Client: The target is ribosomal-protein-alanine N-acetyltransferase: MIRRCTEEDIPQVAEIENLSFSRPYPAFVFKKYLRARFLVHEEEGKITGYIIGVKMGSKGIIISLAVHPEYRGKGHGKKLIEELVRIMDAGIIELQVRRSNTEALKFYQSVGFERKGILPAYYGDGEDAVVMFMKKG

My starting minibinder is: MRTRKQILKLMVEKVNEADAKPSDERPDVIDDLEALAKEIGSEDALAAVRHLRRANEDPQGDFDEALLAVFGEAQLLYR

The predicted pose of the binder on its target:
Amino acid sequence: MIRRCTEEDIPQVAEIENLSFSRPYPAFVFKKYLRARFLVHEEEGKITGYIIGVKMGSKGIIISLAVHPEYRGKGHGKKLIEELVRIMDAGIIELQVRRSNTEALKFYQSVGFERKGILPAYYGDGEDAVVMFMKKG
Amino acid sequence: MRTRKQILKLMVEKVNEADAKPSDERPDVIDDLEALAKEIGSEDALAAVRHLRRANEDPQGDFDEALLAVFGEAQLLYR
Repeated sequence: MIRRCTEEDIPQVAEIENLSFSRPYPAFVFKKYLRARFLVHEEEGKITGYIIGVKMGSKGIIISLAVHPEYRGKGHGKKLIEELVRIMDAGIIELQVRRSNTEALKFYQSVGFERKGILPAYYGDGEDAVVMFMKKG
Repeated sequence: MRTRKQILKLMVEKVNEADAKPSDERPDVIDDLEALAKEIGSEDALAAVRHLRRANEDPQGDFDEALLAVFGEAQLLYR
């Protein structure tokens, strides 16, 4: 089941974040995003993944997506993207991925994103970002 | 001379400041955000700040969502 994130969900979202990233967002970042399009995938009271999106005019931006490691490969990330894309109702959806994260690049391509370009030295450690996009007809 | 990390931290502070102000008090804070986006040299951050200014001037604009786009550009402190 996919629904809007609530403040009560933040501890479980933070757990997924800590398991997924070496420099995770702190809880206050997630708290601020409660006003965004912030969705969670829930299964029997457990949060299995989250997605955060914002809209800039006709362009949607995926800020973050993560799935709990124990639930990866089960389509939860695809479902989160599909629901976010539906509610965002944007002409184009964009995101950034670390150039070295080939697994994420393959995943986003499999769900309909295409590479748009490179942002040099985008991340704090100097790594480039790949910009990916999806057009909605 | 400020580092990239120092600039991003200042952007978060300015986002919070703009969030706390009514629309007619935001232009100076948005000017500061634009200067920070130029200093860091990020075209995406600059575009987000310019969108934020338009949203602040438009009674139909979604200021909250525009602000969160700028906030997202500052979260390169993490990840």

Consultant: Every structure and every effect on binding described here comes from computation, not measurement.

Client: What does G72P do? The binder's Gly72, in helix 4, only grazes target Tyr33 and Ile63.

Consultant: It scores below the parent sequence. Proline rests against target Ile63, but binder Phe71 loses target Val29. Lacking a backbone NH, proline probably distorts the helix.

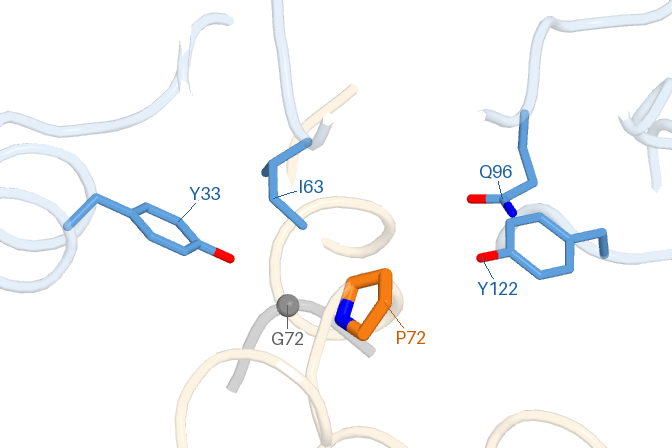
G72P beside target Tyr33 and Ile63, with the old side chain gray, the new one orange and target residues blue. Dashes in these pictures mark polar contacts in a single prediction; the text counts only contacts that most of the models share.

Client: And V15T+F71I+R79L? Val15 brushes target Lys32, and Phe71 lies against target Val29, Lys32 and Tyr33. The terminal Arg79 forms a salt bridge with target Glu17, contacts Phe21 and Tyr25, and hydrogen-bonds to Arg23, Tyr50, Ser64 and Arg98.

Consultant: This candidate scores far below the parent, with no reliable binding arrangement predicted. Losing arginine's polar network is a plausible cause, but the mutations cannot be separated.

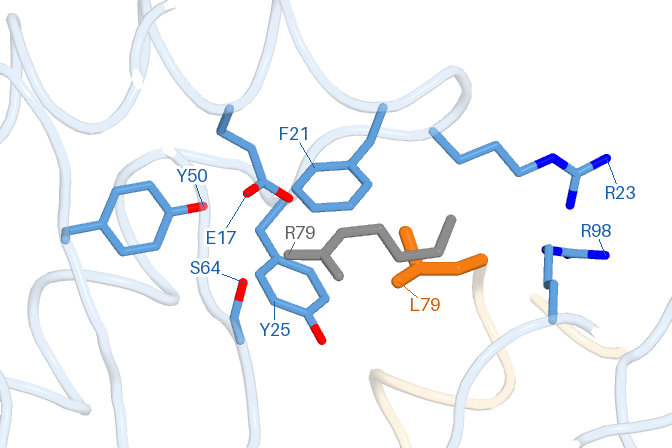
R79L with target Glu17, Phe21, Tyr25 and Ser64.

Client: What about R79W alone, at that same site by target Glu17?

Consultant: It falls far below the parent. Tryptophan lies against target Pro26 and keeps a backbone bond to Arg23, but the salt bridge and the rest of the network disappear. A bulky, neutral ring apparently cannot replace a slender, charged side chain here.

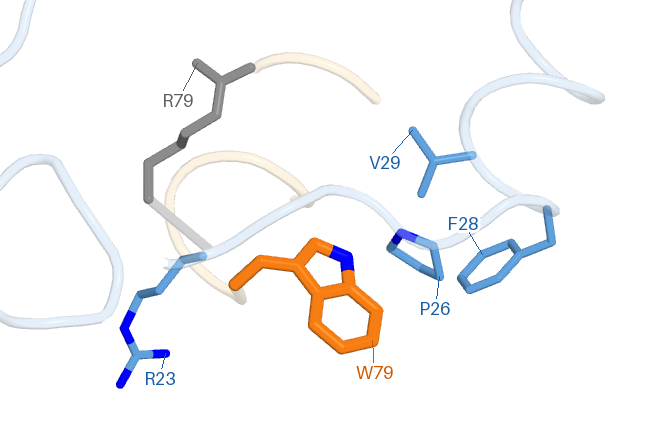
R79W near target Arg23 and Pro26, with the old binder overlaid on the new pose.

Client: Next is Q75T. Gln75, in helix 4, touches target Tyr25 and Val29.

Consultant: That scores above the parent and becomes the new parent sequence. Threonine keeps both contacts, and binder Tyr78 now reaches target Val29. A shorter side chain may let the helix's end settle more snugly.

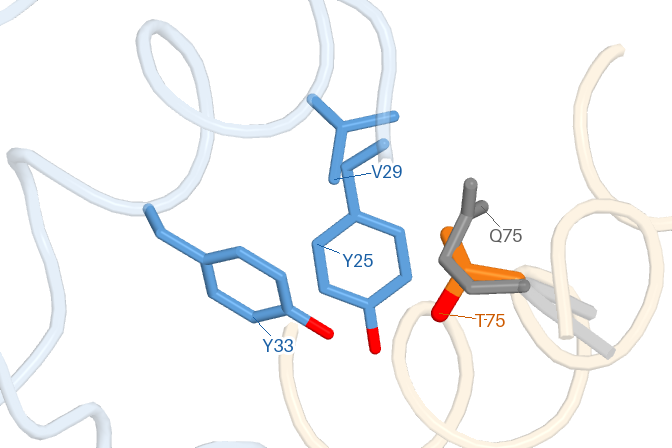
Q75T with target Tyr25, Val29 and Tyr33.

Client: How does H51Y fare? His51, in helix 3, rests on target Met56.

Consultant: It scores level with the parent, so it is not kept. Tyrosine retains target Met56 and hydrogen-bonds to the Gly57 backbone, yet the added contact brings no clear predicted benefit.

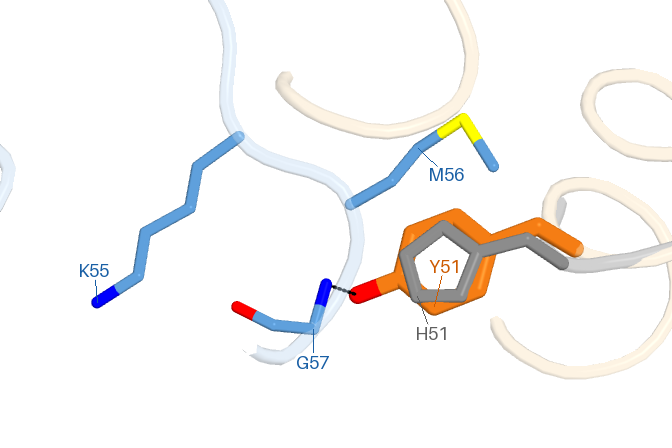
H51Y beside target Met56 and Gly57.

Client: And R79E? In this parent, Arg79 pairs with target Glu17 and nestles among Phe21, Tyr25 and Tyr123.

Consultant: The candidate comes in below the parent. Glutamate still contacts both target tyrosines and hydrogen-bonds to Tyr25, but loses Glu17 and Ser64. Those remaining contacts may soften the loss of the salt bridge.

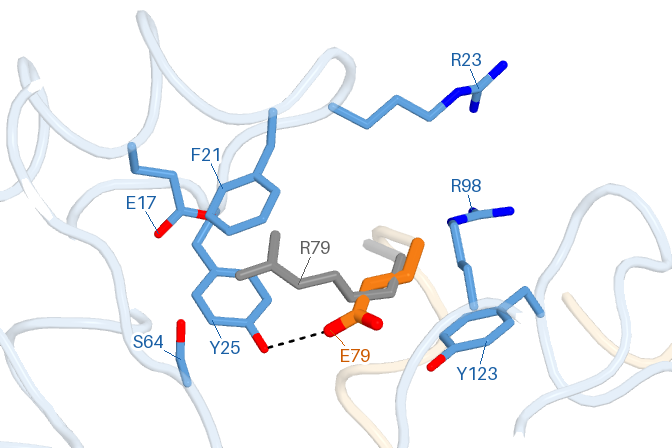
R79E with target Glu17, Tyr25, Ser64 and Tyr123.

Client: What of F71E, replacing the ring that covers target Val29, Lys32 and Tyr33?

Consultant: It scores far below the parent. Glutamate pairs with target Lys32 but gives up Val29 and Tyr33, while binder Asp19 loses its own bridge to that lysine. The mutation seems merely to trade salt bridges while placing charge on a largely nonpolar patch.

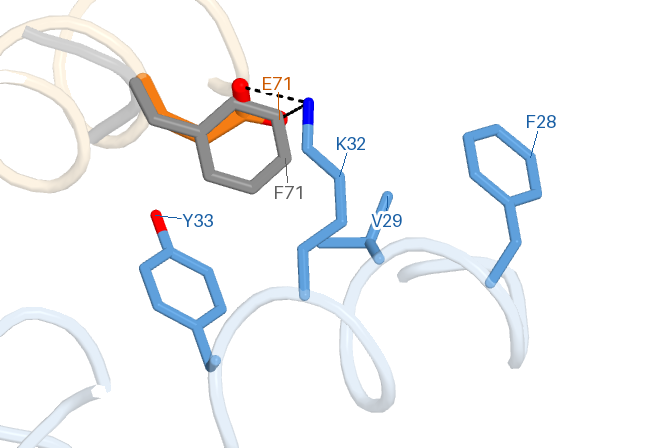
F71E with target Val29, Lys32 and Tyr33.

Client: Then L68A+F71Q+L77V? Leu68 contacts target Lys32, Tyr33, Arg35 and Ala36, Phe71 covers the adjoining patch, and Leu77's backbone bonds to target Arg23.

Consultant: Together they score below the parent. Ala68 retains only target Tyr33, Gln71 still spans the patch and bonds to the target's Val29 backbone, and Val77 keeps its backbone bond. Reduced hydrophobic coverage is a likely cost, though no single mutation can be blamed.

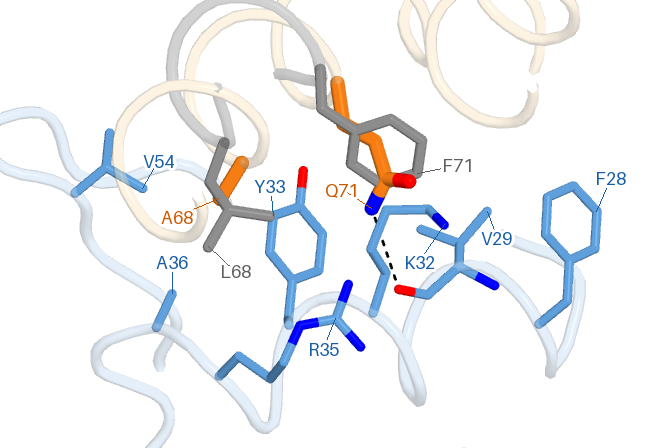
F71Q and L68A with target Val29, Lys32, Tyr33, Arg35 and Ala36.

Client: What if F71A alone replaces the ring on that patch?

Consultant: The score drops below the parent's. Alanine touches only target Tyr33, leaving Val29 and Lys32. That it costs less than glutamate suggests lost coverage hurts, and a negative charge hurts more.

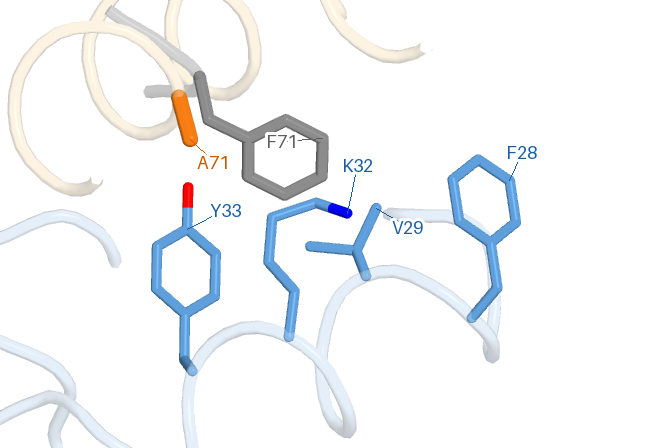
F71A with target Val29, Lys32 and Tyr33.

Client: How about T75K, where threonine sits against target Tyr25 and Val29?

Consultant: It lands far below the parent. Lysine hydrogen-bonds to target Tyr25 and reaches Tyr33 and Ile63, while binder Arg79 loses target Tyr123. Despite its added contacts, a long, charged chain probably fits poorly among these aromatic and aliphatic neighbors.

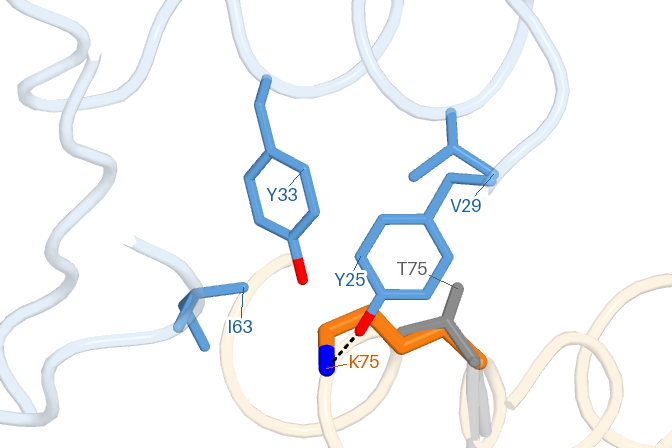
T75K with target Tyr25, Val29, Tyr33 and Ile63.

Client: And A48I+L67A+R79A? Ala48 skims target Met56, Leu67 skims target Arg35, and Arg79 holds its network around target Glu17.

Consultant: This combination scores far below the parent. Ile48 leans on target Met56, Ala67 has no lasting contact, and Ala79 keeps only a backbone bond to target Arg98. Given the single mutations at 79, losing arginine is the likeliest cause, though it is not isolated here.

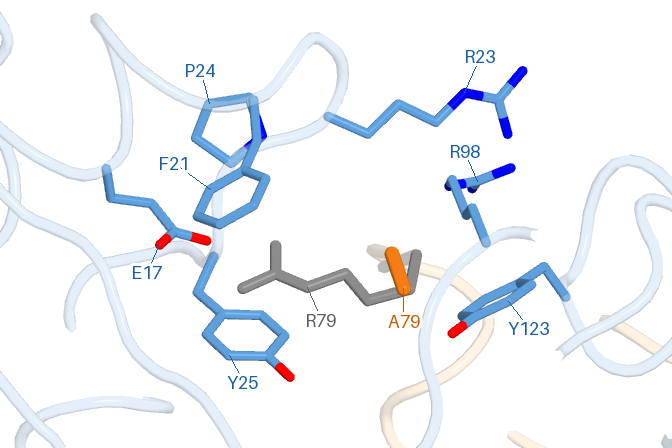
R79A with target Glu17, Tyr25, Arg98 and Tyr123.

Client: What does E65H do? Glu65, in helix 4, forms a salt bridge with target Arg37, touches Val54 and Lys55, and bonds to the Lys55 backbone.

Consultant: It scores about even with the parent and is set aside. Histidine keeps only a hydrogen bond to target Arg37, so this salt bridge appears dispensable.

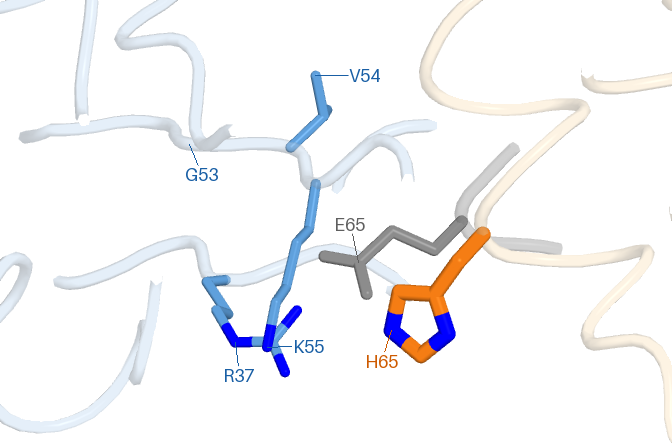
E65H with target Arg37, Val54 and Lys55.

Client: Next, A47V+E65D+Y78F? Ala47 grazes target Met56, Glu65 pairs with target Arg37, and Tyr78 lies along target Tyr25, Pro26, Phe28 and Val29.

Consultant: The score is essentially unchanged, and the parent stays. Val47 remains peripheral, Asp65 preserves the salt bridge, and Phe78 keeps the same neighbors. The ring at 78 seems not to need its hydroxyl.

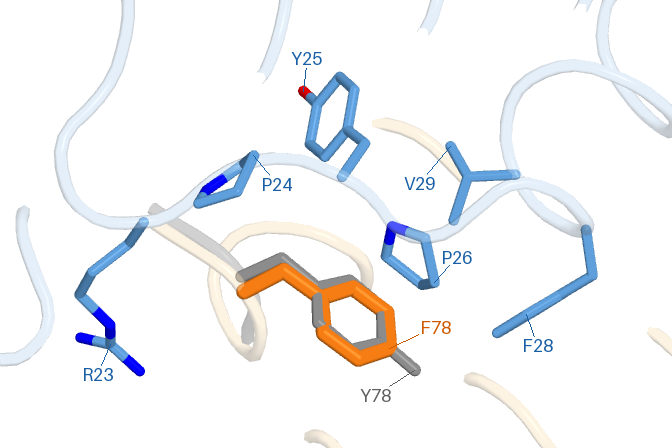
Y78F with target Tyr25, Pro26, Phe28 and Val29.

Client: And E65L+F71L+L76F? Glu65 meets target Arg37, Phe71 covers the patch around target Tyr33, and Leu76 contacts target Tyr122 and Tyr123.

Consultant: They score far below the parent, and the prediction yields no trustworthy pose. Reshaping several contacts on helix 4 at once may spoil its fit, but there is no structure to confirm that.

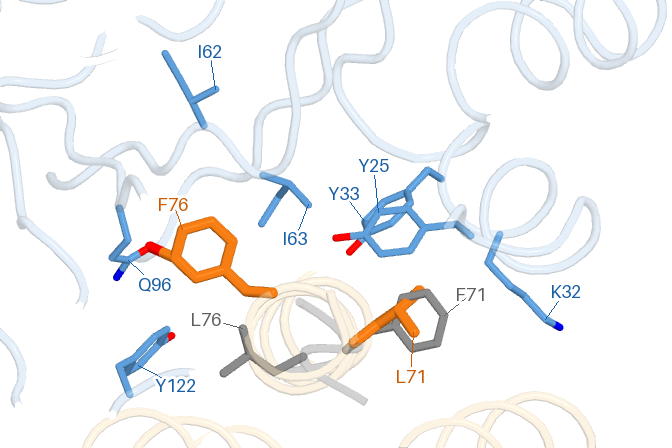
L76F and F71L with target Lys32, Tyr33, Ile63 and Tyr122.

Client: What about N16I? Asn16, in helix 1, hydrogen-bonds to target Lys32.

Consultant: It roughly ties with the parent, which is retained. Isoleucine hardly reaches the lysine, suggesting that the hydrogen bond contributes little.

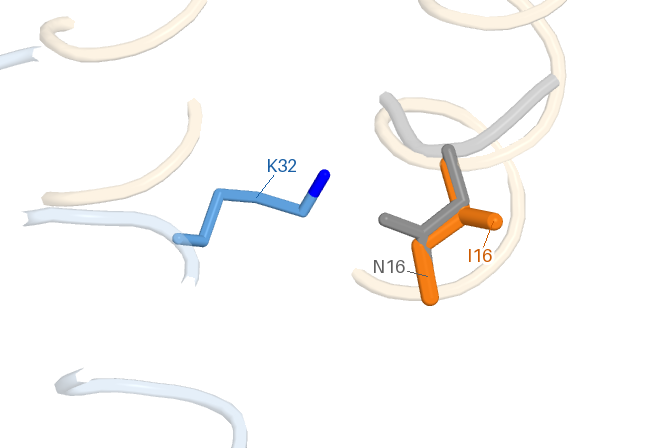
N16I beside target Lys32.

Client: And E65W, replacing the glutamate by target Arg37, Val54 and Lys55?

Consultant: That scores far below the parent. Tryptophan lies against target Arg35 and Ala36 instead, and binder Asp64 loses its salt bridge to Arg35. Since histidine is tolerated, bulk is a likelier problem than the missing charge.

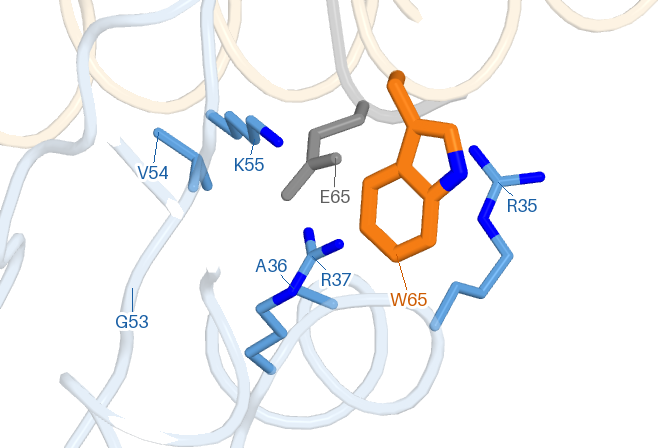
E65W with target Arg35, Ala36, Arg37 and Lys55.

Client: How does H51Y+Q60D+D64E fare? His51 rests on target Met56, Gln60 is in a loop without lasting target contact, and Asp64 pairs with target Arg35.

Consultant: It scores above the parent, and all three mutations carry forward. Tyr51 bonds to the target's Gly57 backbone, Asp60 stays clear of the target, and the longer Glu64 lies along target Arg35 while keeping the salt bridge. H51Y alone is neutral, so the gain appears to need one or both of the others, perhaps through Glu64's reach.

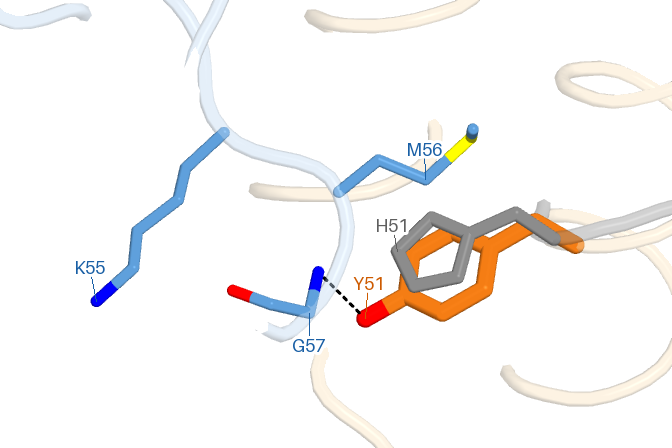
H51Y with target Lys55, Met56 and Gly57.

Client: What about D44R+R50E+E64D? Asp44 brushes target Lys59, Gln96 and Leu119, Arg50 has no steady contact, and Glu64 holds target Arg35.

Consultant: The candidate scores below the parent. Arg44 gains a salt bridge with target Glu94 and touches Leu119, Glu50 stays off the target, and Asp64 scarcely reaches target Arg35. This fits a preference for glutamate at 64 without proving it.

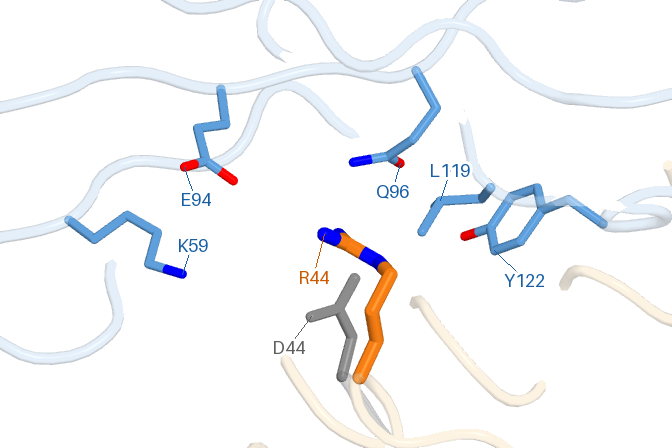
D44R with target Lys59, Glu94, Gln96 and Leu119.

Client: Which design is best overall?

Consultant: The one carrying H51Y+Q60D+D64E+Q75T, which scores far above the start and has a confidently predicted interface: MRTRKQILKLMVEKVNEADAKPSDERPDVIDDLEALAKEIGSEDALAAVRYLRRANEDPDGDFEEALLAVFGEATLLYR

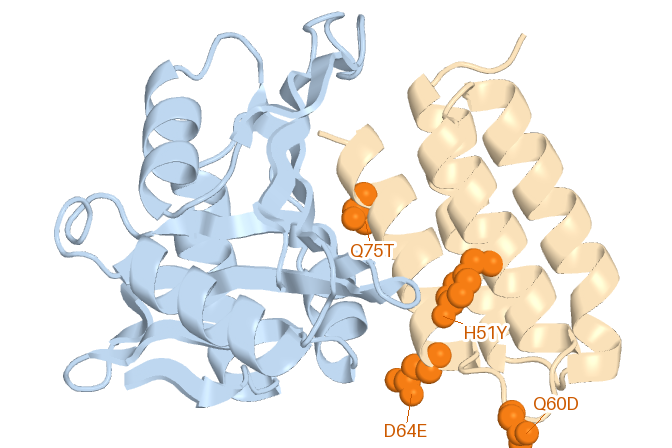
The final complex, with the target pale blue, the binder pale orange and side chains that differ from the start as orange spheres.

Client: So what does this target want from a binder?

Consultant: The predictions favor an interface carried by helix 4 and the terminal residue. They favor arginine at 79, pairing with target Glu17 amid aromatic rings; phenylalanine at 71, covering target Val29, Lys32 and Tyr33; and a compact threonine at 75, beside target Tyr25. With less direct evidence, they support leucine at 68, an aromatic ring at 78, and glutamate at 64 reaching target Arg35. Positions 16, 51 and 65 tolerate some change.

They disfavor replacing Arg79, shrinking Phe71 or making it acidic, proline at 72, lysine at 75 and tryptophan at 65. In these models, an extra polar contact does not make up for disturbing the central fit.